# Antibody Fv mutations at the interface with a Paenibacillus DUF2642 domain-containing protein

Target, a DUF2642 domain-containing protein from Paenibacillus: MKYKIEIRKAIEGSLQLYVRTLESNYTGIAATSQDTTRLKLVTKEGAVWIPIHEINHVSTVLTIKTQKNDLDHK

Starting Fv, numbered sequentially along each chain: VH: EVKLEESGGGLVQPGGSLKLSCAASGFPIDDSEMSWVRQTPDKRLELVAATLAGSDITYYPDSVKGRFTISRDRAKNTLYLQMSSLKSEDTAMYYCTRFLDSSDVGSGYWGQGTLVTVSA VL: DIVMTQSQKFMSTSVGDRVTVTCKASQNVYKLLAWYQQKPGQSPKGLIYSATNRASGVPDRFIGSGSGTDFTLTISNVQSGDLAEYFCQQPFKILWTFGAGTKLELK

Folding the sequences together gives this model.
């Protein structure tokens, strides 16, 4: 059950996660995966499906949302 | 049963444009991750566009980024690939693909493909 | 980009033999690896997903194995209908990459 609760909450809230496995790290928005044994992380550059049992660290990345989001669309 | 039918291929001159269609049946198109994959005459396979289920998020490899656009028409249950600034290296058979999760890719619903030929 | 390498472009075999097609990933893709079969004049067909699972209708003589970076497709009791090209593919990242293919031919 390591990190399953944190991951479930992040998916429900569409939170940005920082995730480490033994060999790699990933940052992205947590999203629903049909295979519940995997964590789907979504970024502008890609999406990745990480096996949850390979995860040895999870933390939430806080993003300050500002009105400049409208300007970023240009 | 899941079915994918590609259409819209043809002969086009370099610099031209073409819009491919993939009519889907047996599932709502928004429920699945969707991709376009091409096979060039030398048999190499390359993903050229992908879009995530239930979203407007899209991805492209550098070889086509800025020239190709994947989109969905949910009312027609159809996936599109808009291609512009076509080059001879874009000549290929184009396939529409569908998957529910990365773990089932290869269990595979590919269409029959539609041929795009870019030639002067 | 995750580079998928199939080191053998061609492999010669005889009906009834056992052959092994290899695929190496440039980084860990865990068990997320697919194998496709393509016969002359046909579209690619899914054979194996998640490294070891046969797609629907695929005979038991097709065996996928491996994890991480090293993967194999083993075909036991090769039949003439198995003379085709075989491609590996990683779907670990949304931008899929494919091996260049291995063509299985008669000796």

All structures, and all judgements of whether a mutation strengthens, weakens or preserves binding, come from computation rather than measurement.

## CDR-L3 and the heavy-chain loops

Step 1. With VL I94G and VL L95S introduced, predicted affinity falls sharply. The variant cannot be placed reliably on the target. In the parent, the best design so far, VL I94 rests against target G46, A47 and W49 and forms a main-chain hydrogen bond with A47, while VL L95 only grazes target E45. Glycine removes a hydrophobic side chain and may loosen the loop, though its effect is not isolated.

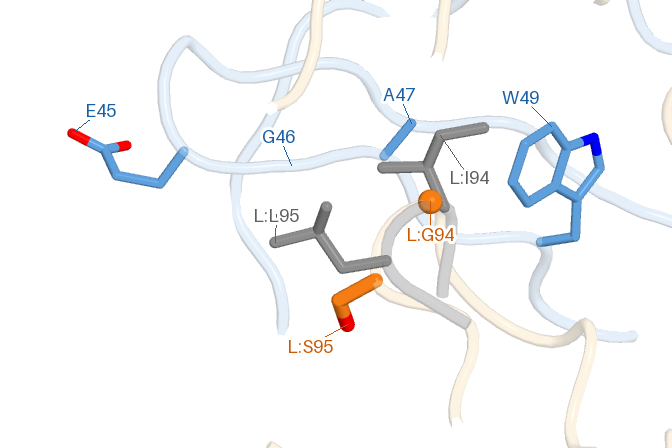
VL I94G and VL L95S near target E45, G46, A47 and W49, overlaid on the parent's pose, with old side chains gray, new ones orange and target residues blue. Dashes in these pictures mark polar contacts in a single prediction; only those that persist from model to model count as bonds in the text.

Step 2. Benchmarked against the parent, VH S102T ranks lower for predicted binding. Both residues touch target W49, but neighbouring VH D101 loses its hydrogen bonds to target S33 and the D35 backbone. The branched threonine may shift CDR-H3.

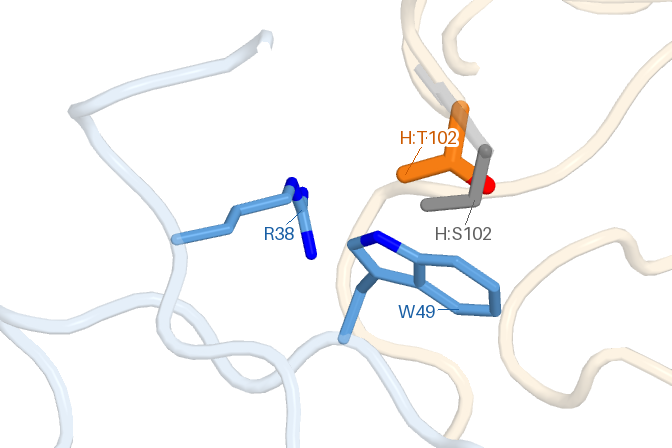
VH S102T with target R38 and W49.

Step 3. The short version for VH L52Y: much worse predicted binding. The leucine lies against target K40 and V42, whereas tyrosine yields no dependable model of the complex. The ring may be too bulky for this site.

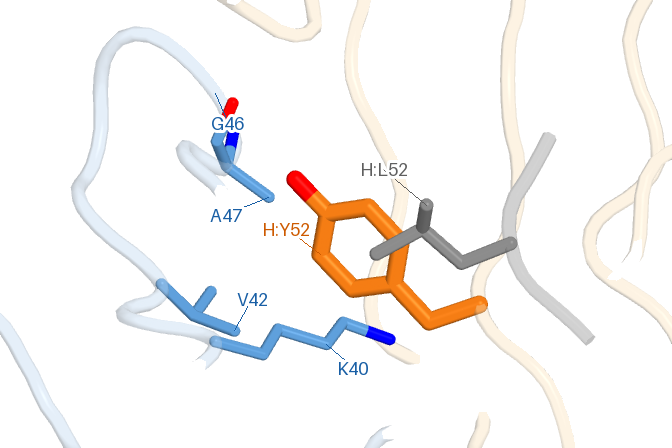
VH L52Y with target K40, V42, G46 and A47.

## Around VL Y30, VH Y59 and VL F92

Step 4. With VL Y30H and VL K93R, computed affinity drops steeply. No convincing binding mode emerges. In the parent, VL Y30 hydrogen-bonds to target T21 and covers P51 and E54, and VL K93 leans on target V48. The shorter histidine may be unable to do both of tyrosine's jobs, but the mutations are not separated.

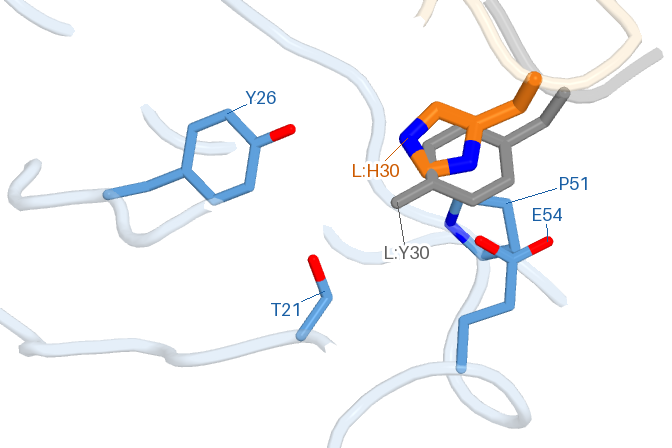
VL Y30H with target T21, Y26, P51 and E54.

Step 5. Against the parent, the VH L52T, Y59H and D101N variant ranks far lower for predicted binding. Its placement is uncertain. Three contacts are altered at once: VH L52 against target K40 and V42, VH Y59 bonding to the backbone of target T43 and G46, and VH D101 bonding along target S33 to D35. Asparagine removes a negative charge close to target D35, but any benefit is hidden.

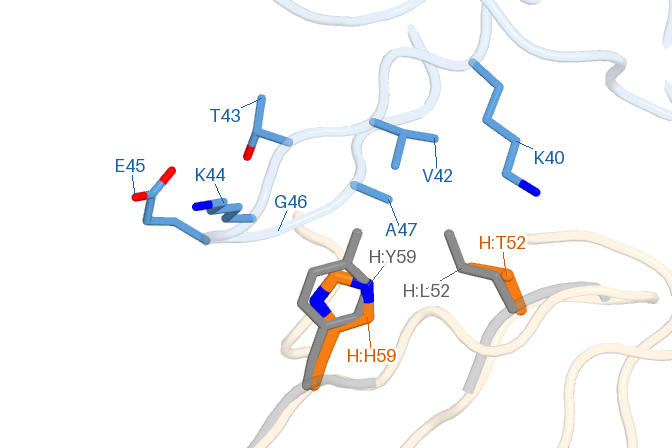
VH Y59H and VH L52T, overlaid on the parent's pose, with target K40 and V42 through A47.

Step 6. For VH Y59Q, the expectation is little change in binding. Glutamine replaces tyrosine's hydrogen bonds with one to the target E45 backbone and still touches G46, while VL Y30 gains a bond to target Y26. A long polar side chain apparently serves this turn about as well as the ring. The starting design remains the parent.

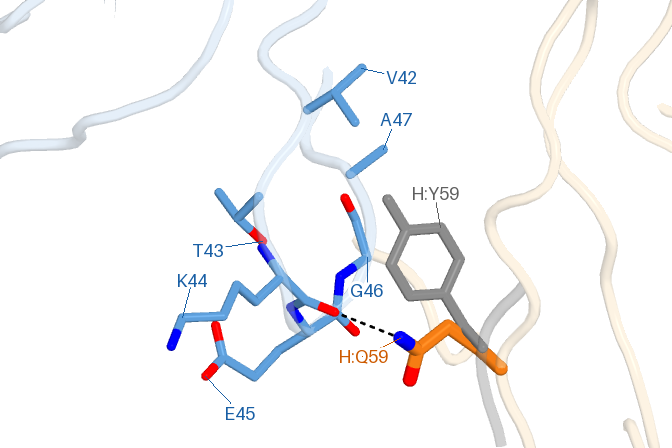
VH Y59Q with target V42 through A47.

Step 7. Introducing VH E33Y and VL F92K greatly reduces predicted affinity. The complex is no longer modelled with confidence. VH E33 forms a salt bridge with target K40 in the parent, and VL F92 nestles against target Y26, V48 and W49. Losing the ion pair and putting a charge on a hydrophobic patch could each be costly.

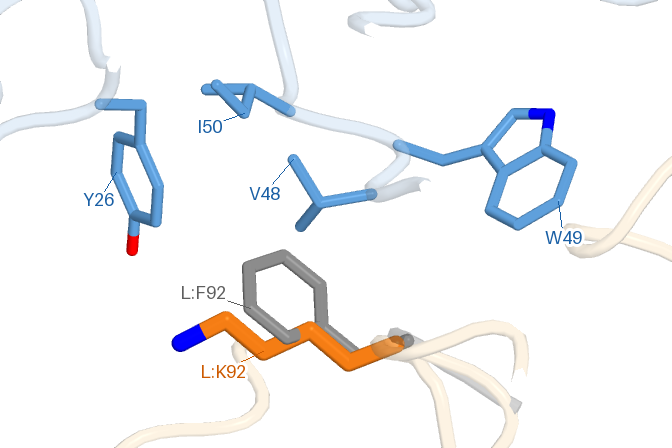
VL F92K, overlaid on the parent's pose, with target Y26, V48, W49 and I50.

Step 8. Compared with the parent, VL Y30R with VL F92G ranks far lower for computed binding. No reliable arrangement is found. The pair removes the rings covering target P51 and the Y26, V48 and W49 patch, and glycine may also loosen the main-chain pairing with W49.

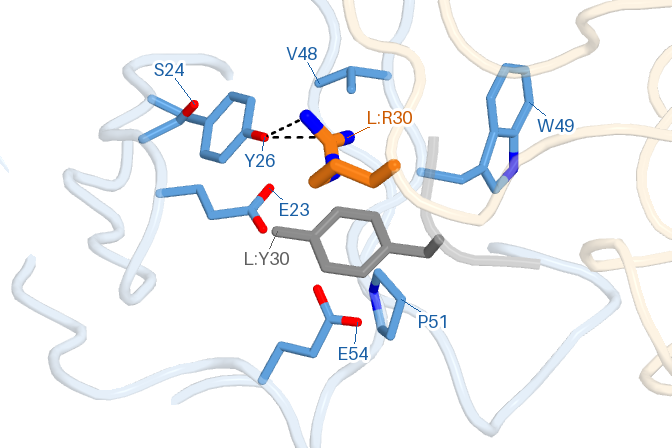
VL Y30R with target E23, S24, Y26, V48, W49, P51 and E54.

## CDR-L1 and CDR-H2

Step 9. In short, VL L32N is predicted to improve binding. Leucine simply rests against target R38, whereas asparagine hydrogen-bonds to both R38 and the target W49 backbone. The amide probably helps by satisfying these polar groups. Elsewhere, VL Y30 gains a bond to target Y26 and VL W96 reaches target W49, although VH D101 loses contacts with target D35. This variant becomes the parent.

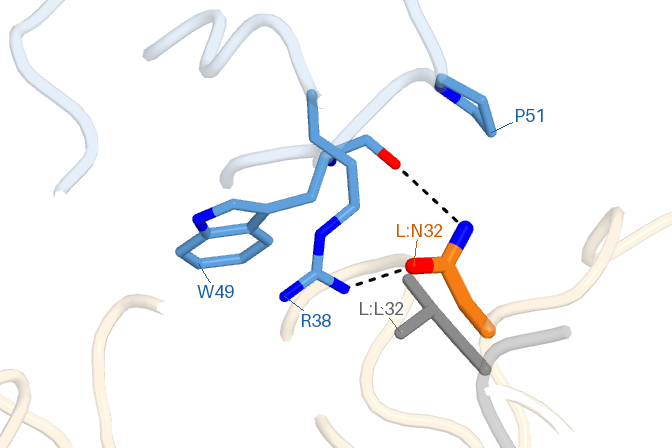
VL L32N with target R38, W49 and P51.

Step 10. With VL Y30L and VL I94P, modelled affinity falls sharply. The variant has no well-defined position on the target. Leucine cannot make the bonds from VL Y30 to target T21 and Y26. Proline lacks a backbone NH and constrains the loop, so it may disrupt the pairing of VL I94 with target A47.

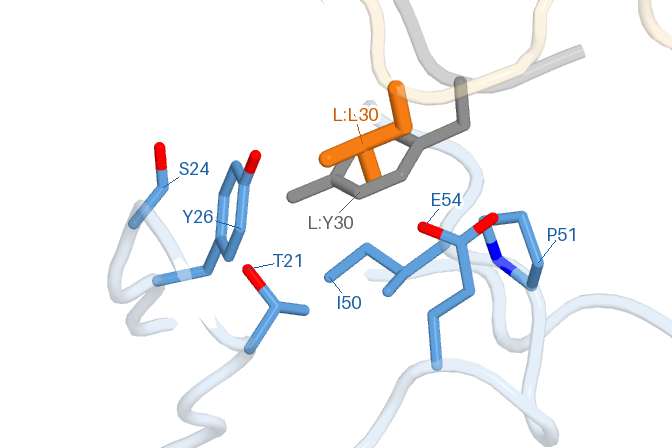
VL Y30L with target T21, S24, Y26, I50, P51 and E54.

Step 11. Set beside the parent, VH Y59S ranks lower for modelled binding. Tyrosine bonds to the backbone of target T43 and G46 and lies over E45 and G46, which serine only brushes. Given that glutamine is tolerated in step 6, reach seems to matter more here than aromaticity.

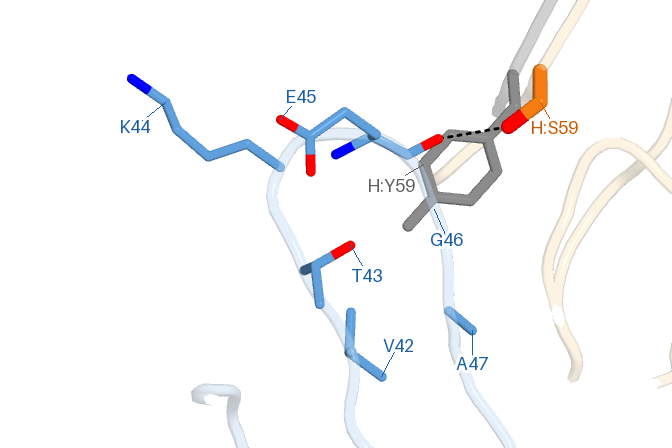
VH Y59S with target V42 through A47.

Step 12. The outlook for VH S102Q with VL Y30N: much weaker predicted binding. No trustworthy complex results. VH S102 now only skims target Q34, D35 and R38, so its contacts explain little. Asparagine is probably too short to span target T21, Y26 and P51 as VL Y30 does.

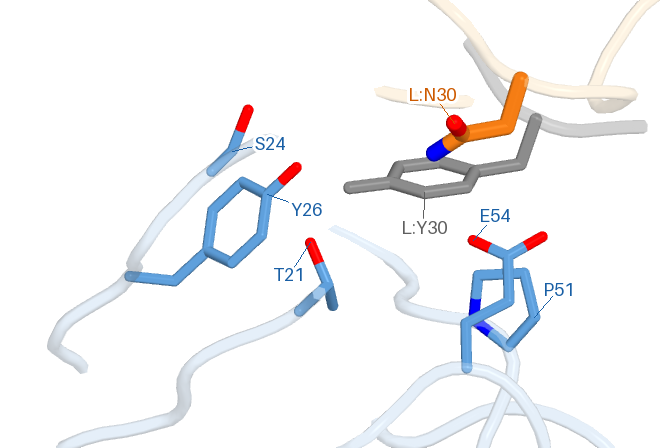
VL Y30N with target T21, S24, Y26, P51 and E54.

Step 13. With VH L52Y, Y59H and V105E together, predicted affinity drops steeply. The binding mode is unresolved. In the parent, VH L52 touches target V42 and A47, VH Y59 holds the T43 to G46 turn, and VH V105 makes no persistent contact. VH L52Y is heavily penalised alone in step 3 and may suffice to explain this result.

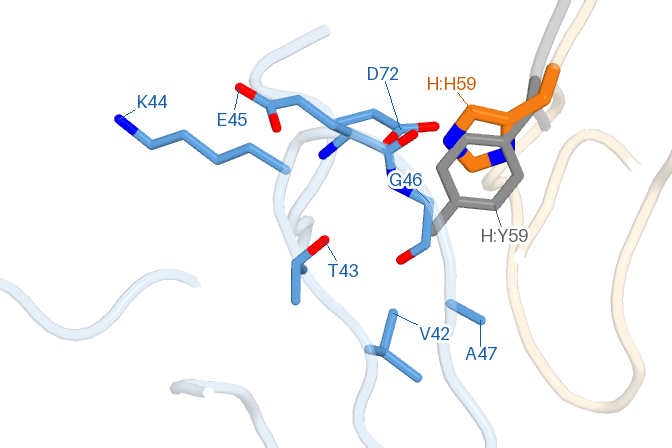
VH Y59H with target V42 through A47 and D72.

## CDR-H3 and the surface around target W49

Step 14. Relative to the parent, the variant with VH D101Q, VH S102A and VL Y30L ranks lower for predicted binding. VH Q101 touches target D35 where aspartate touched Q34, and the VH A102 backbone bonds to D35. VL L30 keeps contact with target P51 but gives up the bonds to T21 and Y26. New backbone bonds from VL K31 to target E54 and VL P91 to target R38 apparently do not compensate. Leucine at VL 30 is thus compatible with a modelled complex, which points to the proline as a contributor in step 10.

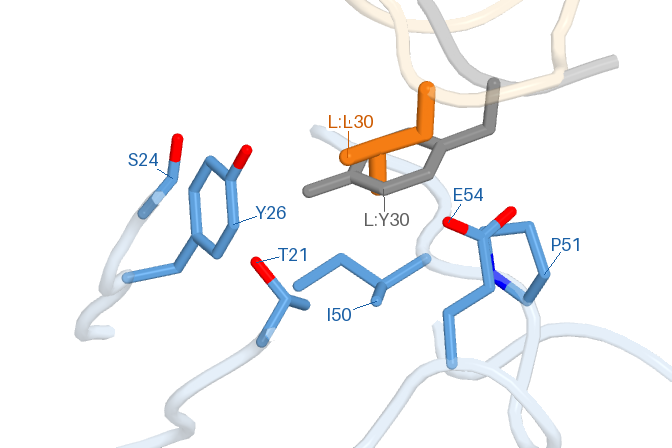
VL Y30L with target T21, S24, Y26, I50, P51 and E54.

Step 15. In brief, VL Y30N with VL W96L is expected to bind much worse. The variant cannot be positioned with any certainty. It removes the tyrosine that bonds to target T21 and Y26 and the tryptophan that touches target W49, and their shares of the loss are unknown.

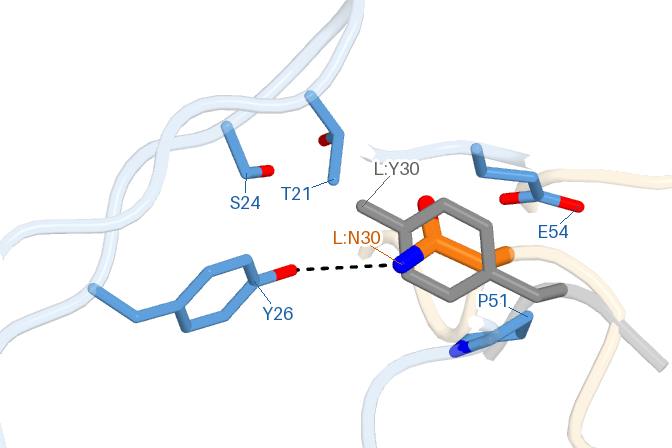
VL Y30N with target T21, S24, Y26, P51 and E54.

Step 16. With VH F99R and VH D101E, predicted affinity rises. VH F99 has no lasting target contact in the parent, whereas arginine lies against target W49 and bonds through its backbone to Q34. VH E101 touches target D35 in place of Q34, and VL W96 loses contact with W49. Arginine could suit both the indole and the nearby acidic D35, but neither mutation is tested alone. Both are carried forward.

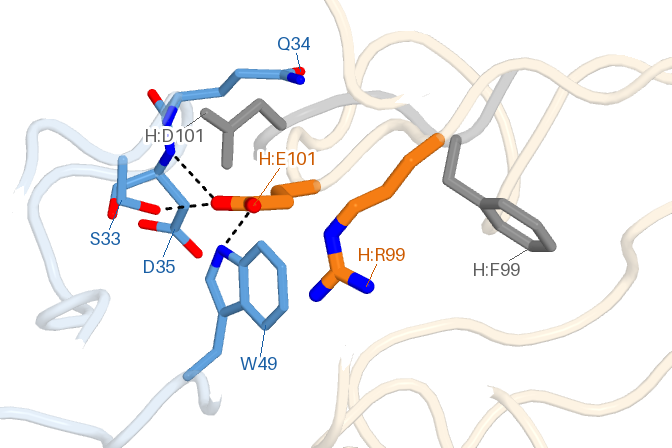
VH D101E and VH F99R with target S33, Q34, D35 and W49, the parent overlaid on the new pose.

Step 17. Set against the parent, VH S32P with VH L52F ranks far lower for computed binding. No credible pose is obtained. VH S32 makes only slight contact with target Q34, and VH L52 sits against target V42. A ring at VH 52 may again crowd the site, or proline may distort CDR-H1.

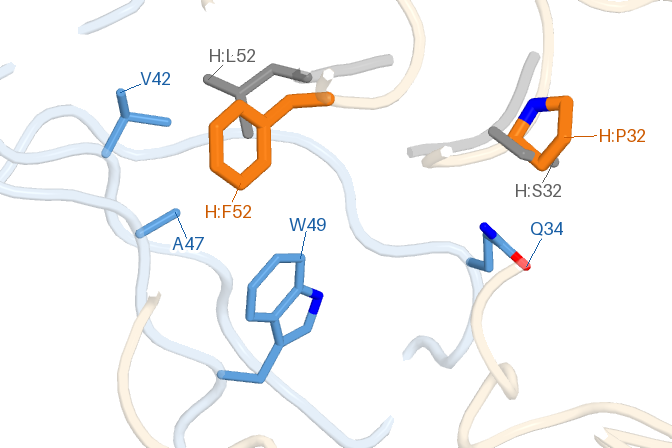
VH L52F and VH S32P, overlaid on the parent's pose, with target Q34, V42, A47 and W49.

Step 18. The short version for VH E33D, VL N32L and VL K93R: better predicted binding. VH D33 keeps the salt bridge with target K40 but loses glutamate's contact with W49. VL L32 trades asparagine's hydrogen bonds for close contact with target R38 and P51, and VL R93 settles against target V48, which lysine only grazed. VL Y30 loses its contacts with target Y26. All three mutations are kept, though none can be credited individually. The reversal of step 9 suggests that the preference at VL 32 depends on its surroundings, or that the other mutations outweigh a loss there.

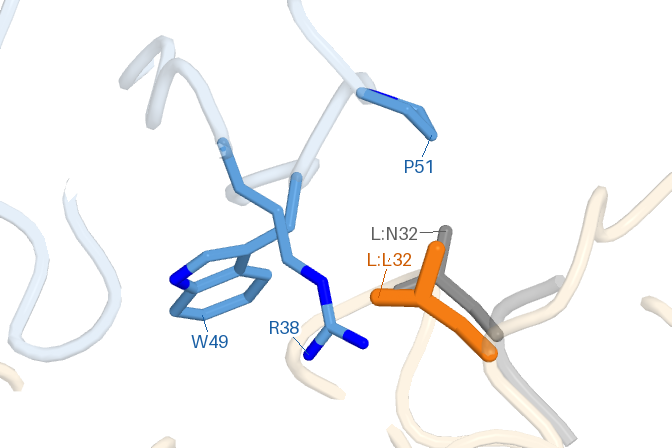
VL N32L with target R38, W49 and P51.

## The interface as a whole

The step 18 variant is the best design, with a confidently modelled interface and much stronger predicted binding than the start. It carries VH E33D, F99R and D101E and VL K93R, with VL 32 back at leucine.

Final Fv: VH: EVKLEESGGGLVQPGGSLKLSCAASGFPIDDSDMSWVRQTPDKRLELVAATLAGSDITYYPDSVKGRFTISRDRAKNTLYLQMSSLKSEDTAMYYCTRRLESSDVGSGYWGQGTLVTVSA VL: DIVMTQSQKFMSTSVGDRVTVTCKASQNVYKLLAWYQQKPGQSPKGLIYSATNRASGVPDRFIGSGSGTDFTLTISNVQSGDLAEYFCQQPFRILWTFGAGTKLELK

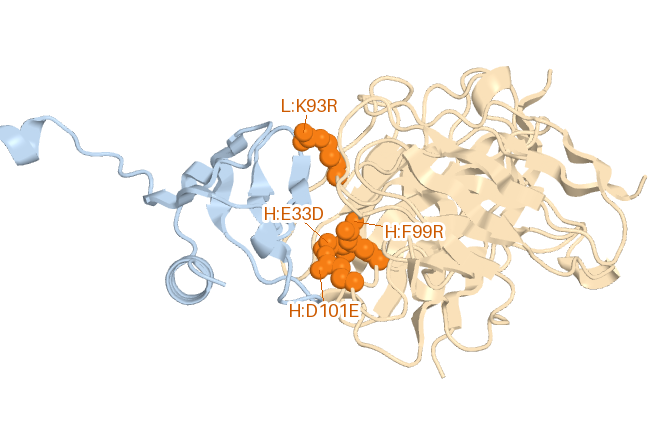
The final complex, with the target pale blue, the Fv pale orange and side chains that differ from the start as orange spheres.

The predictions favor a binder that pairs its CDR-L3 backbone with target A47 and W49 and covers the adjoining hydrophobic surface with VL F92 and I94. They also favor tyrosine at VL 30, bonding to target T21 while covering P51. Every variant replacing one of these three fares worse, although always alongside other mutations.

In the heavy chain, the models favor an acid at VH 33 for target K40, leucine at VH 52 against V42, and a long hydrogen-bonding side chain at VH 59 for the T43 to G46 turn. VH R99 with E101 suits target Q34 and W49. VL 32 accepts asparagine or leucine beside target R38, and arginine at VL 93 fits against target V48.

The clearest changes to avoid, each predicted to weaken binding alone, are tyrosine at VH 52, serine at VH 59 and threonine at VH 102. Combinations that put glycine or lysine at VL 92, or glycine or proline at VL 94, are also strongly disfavored.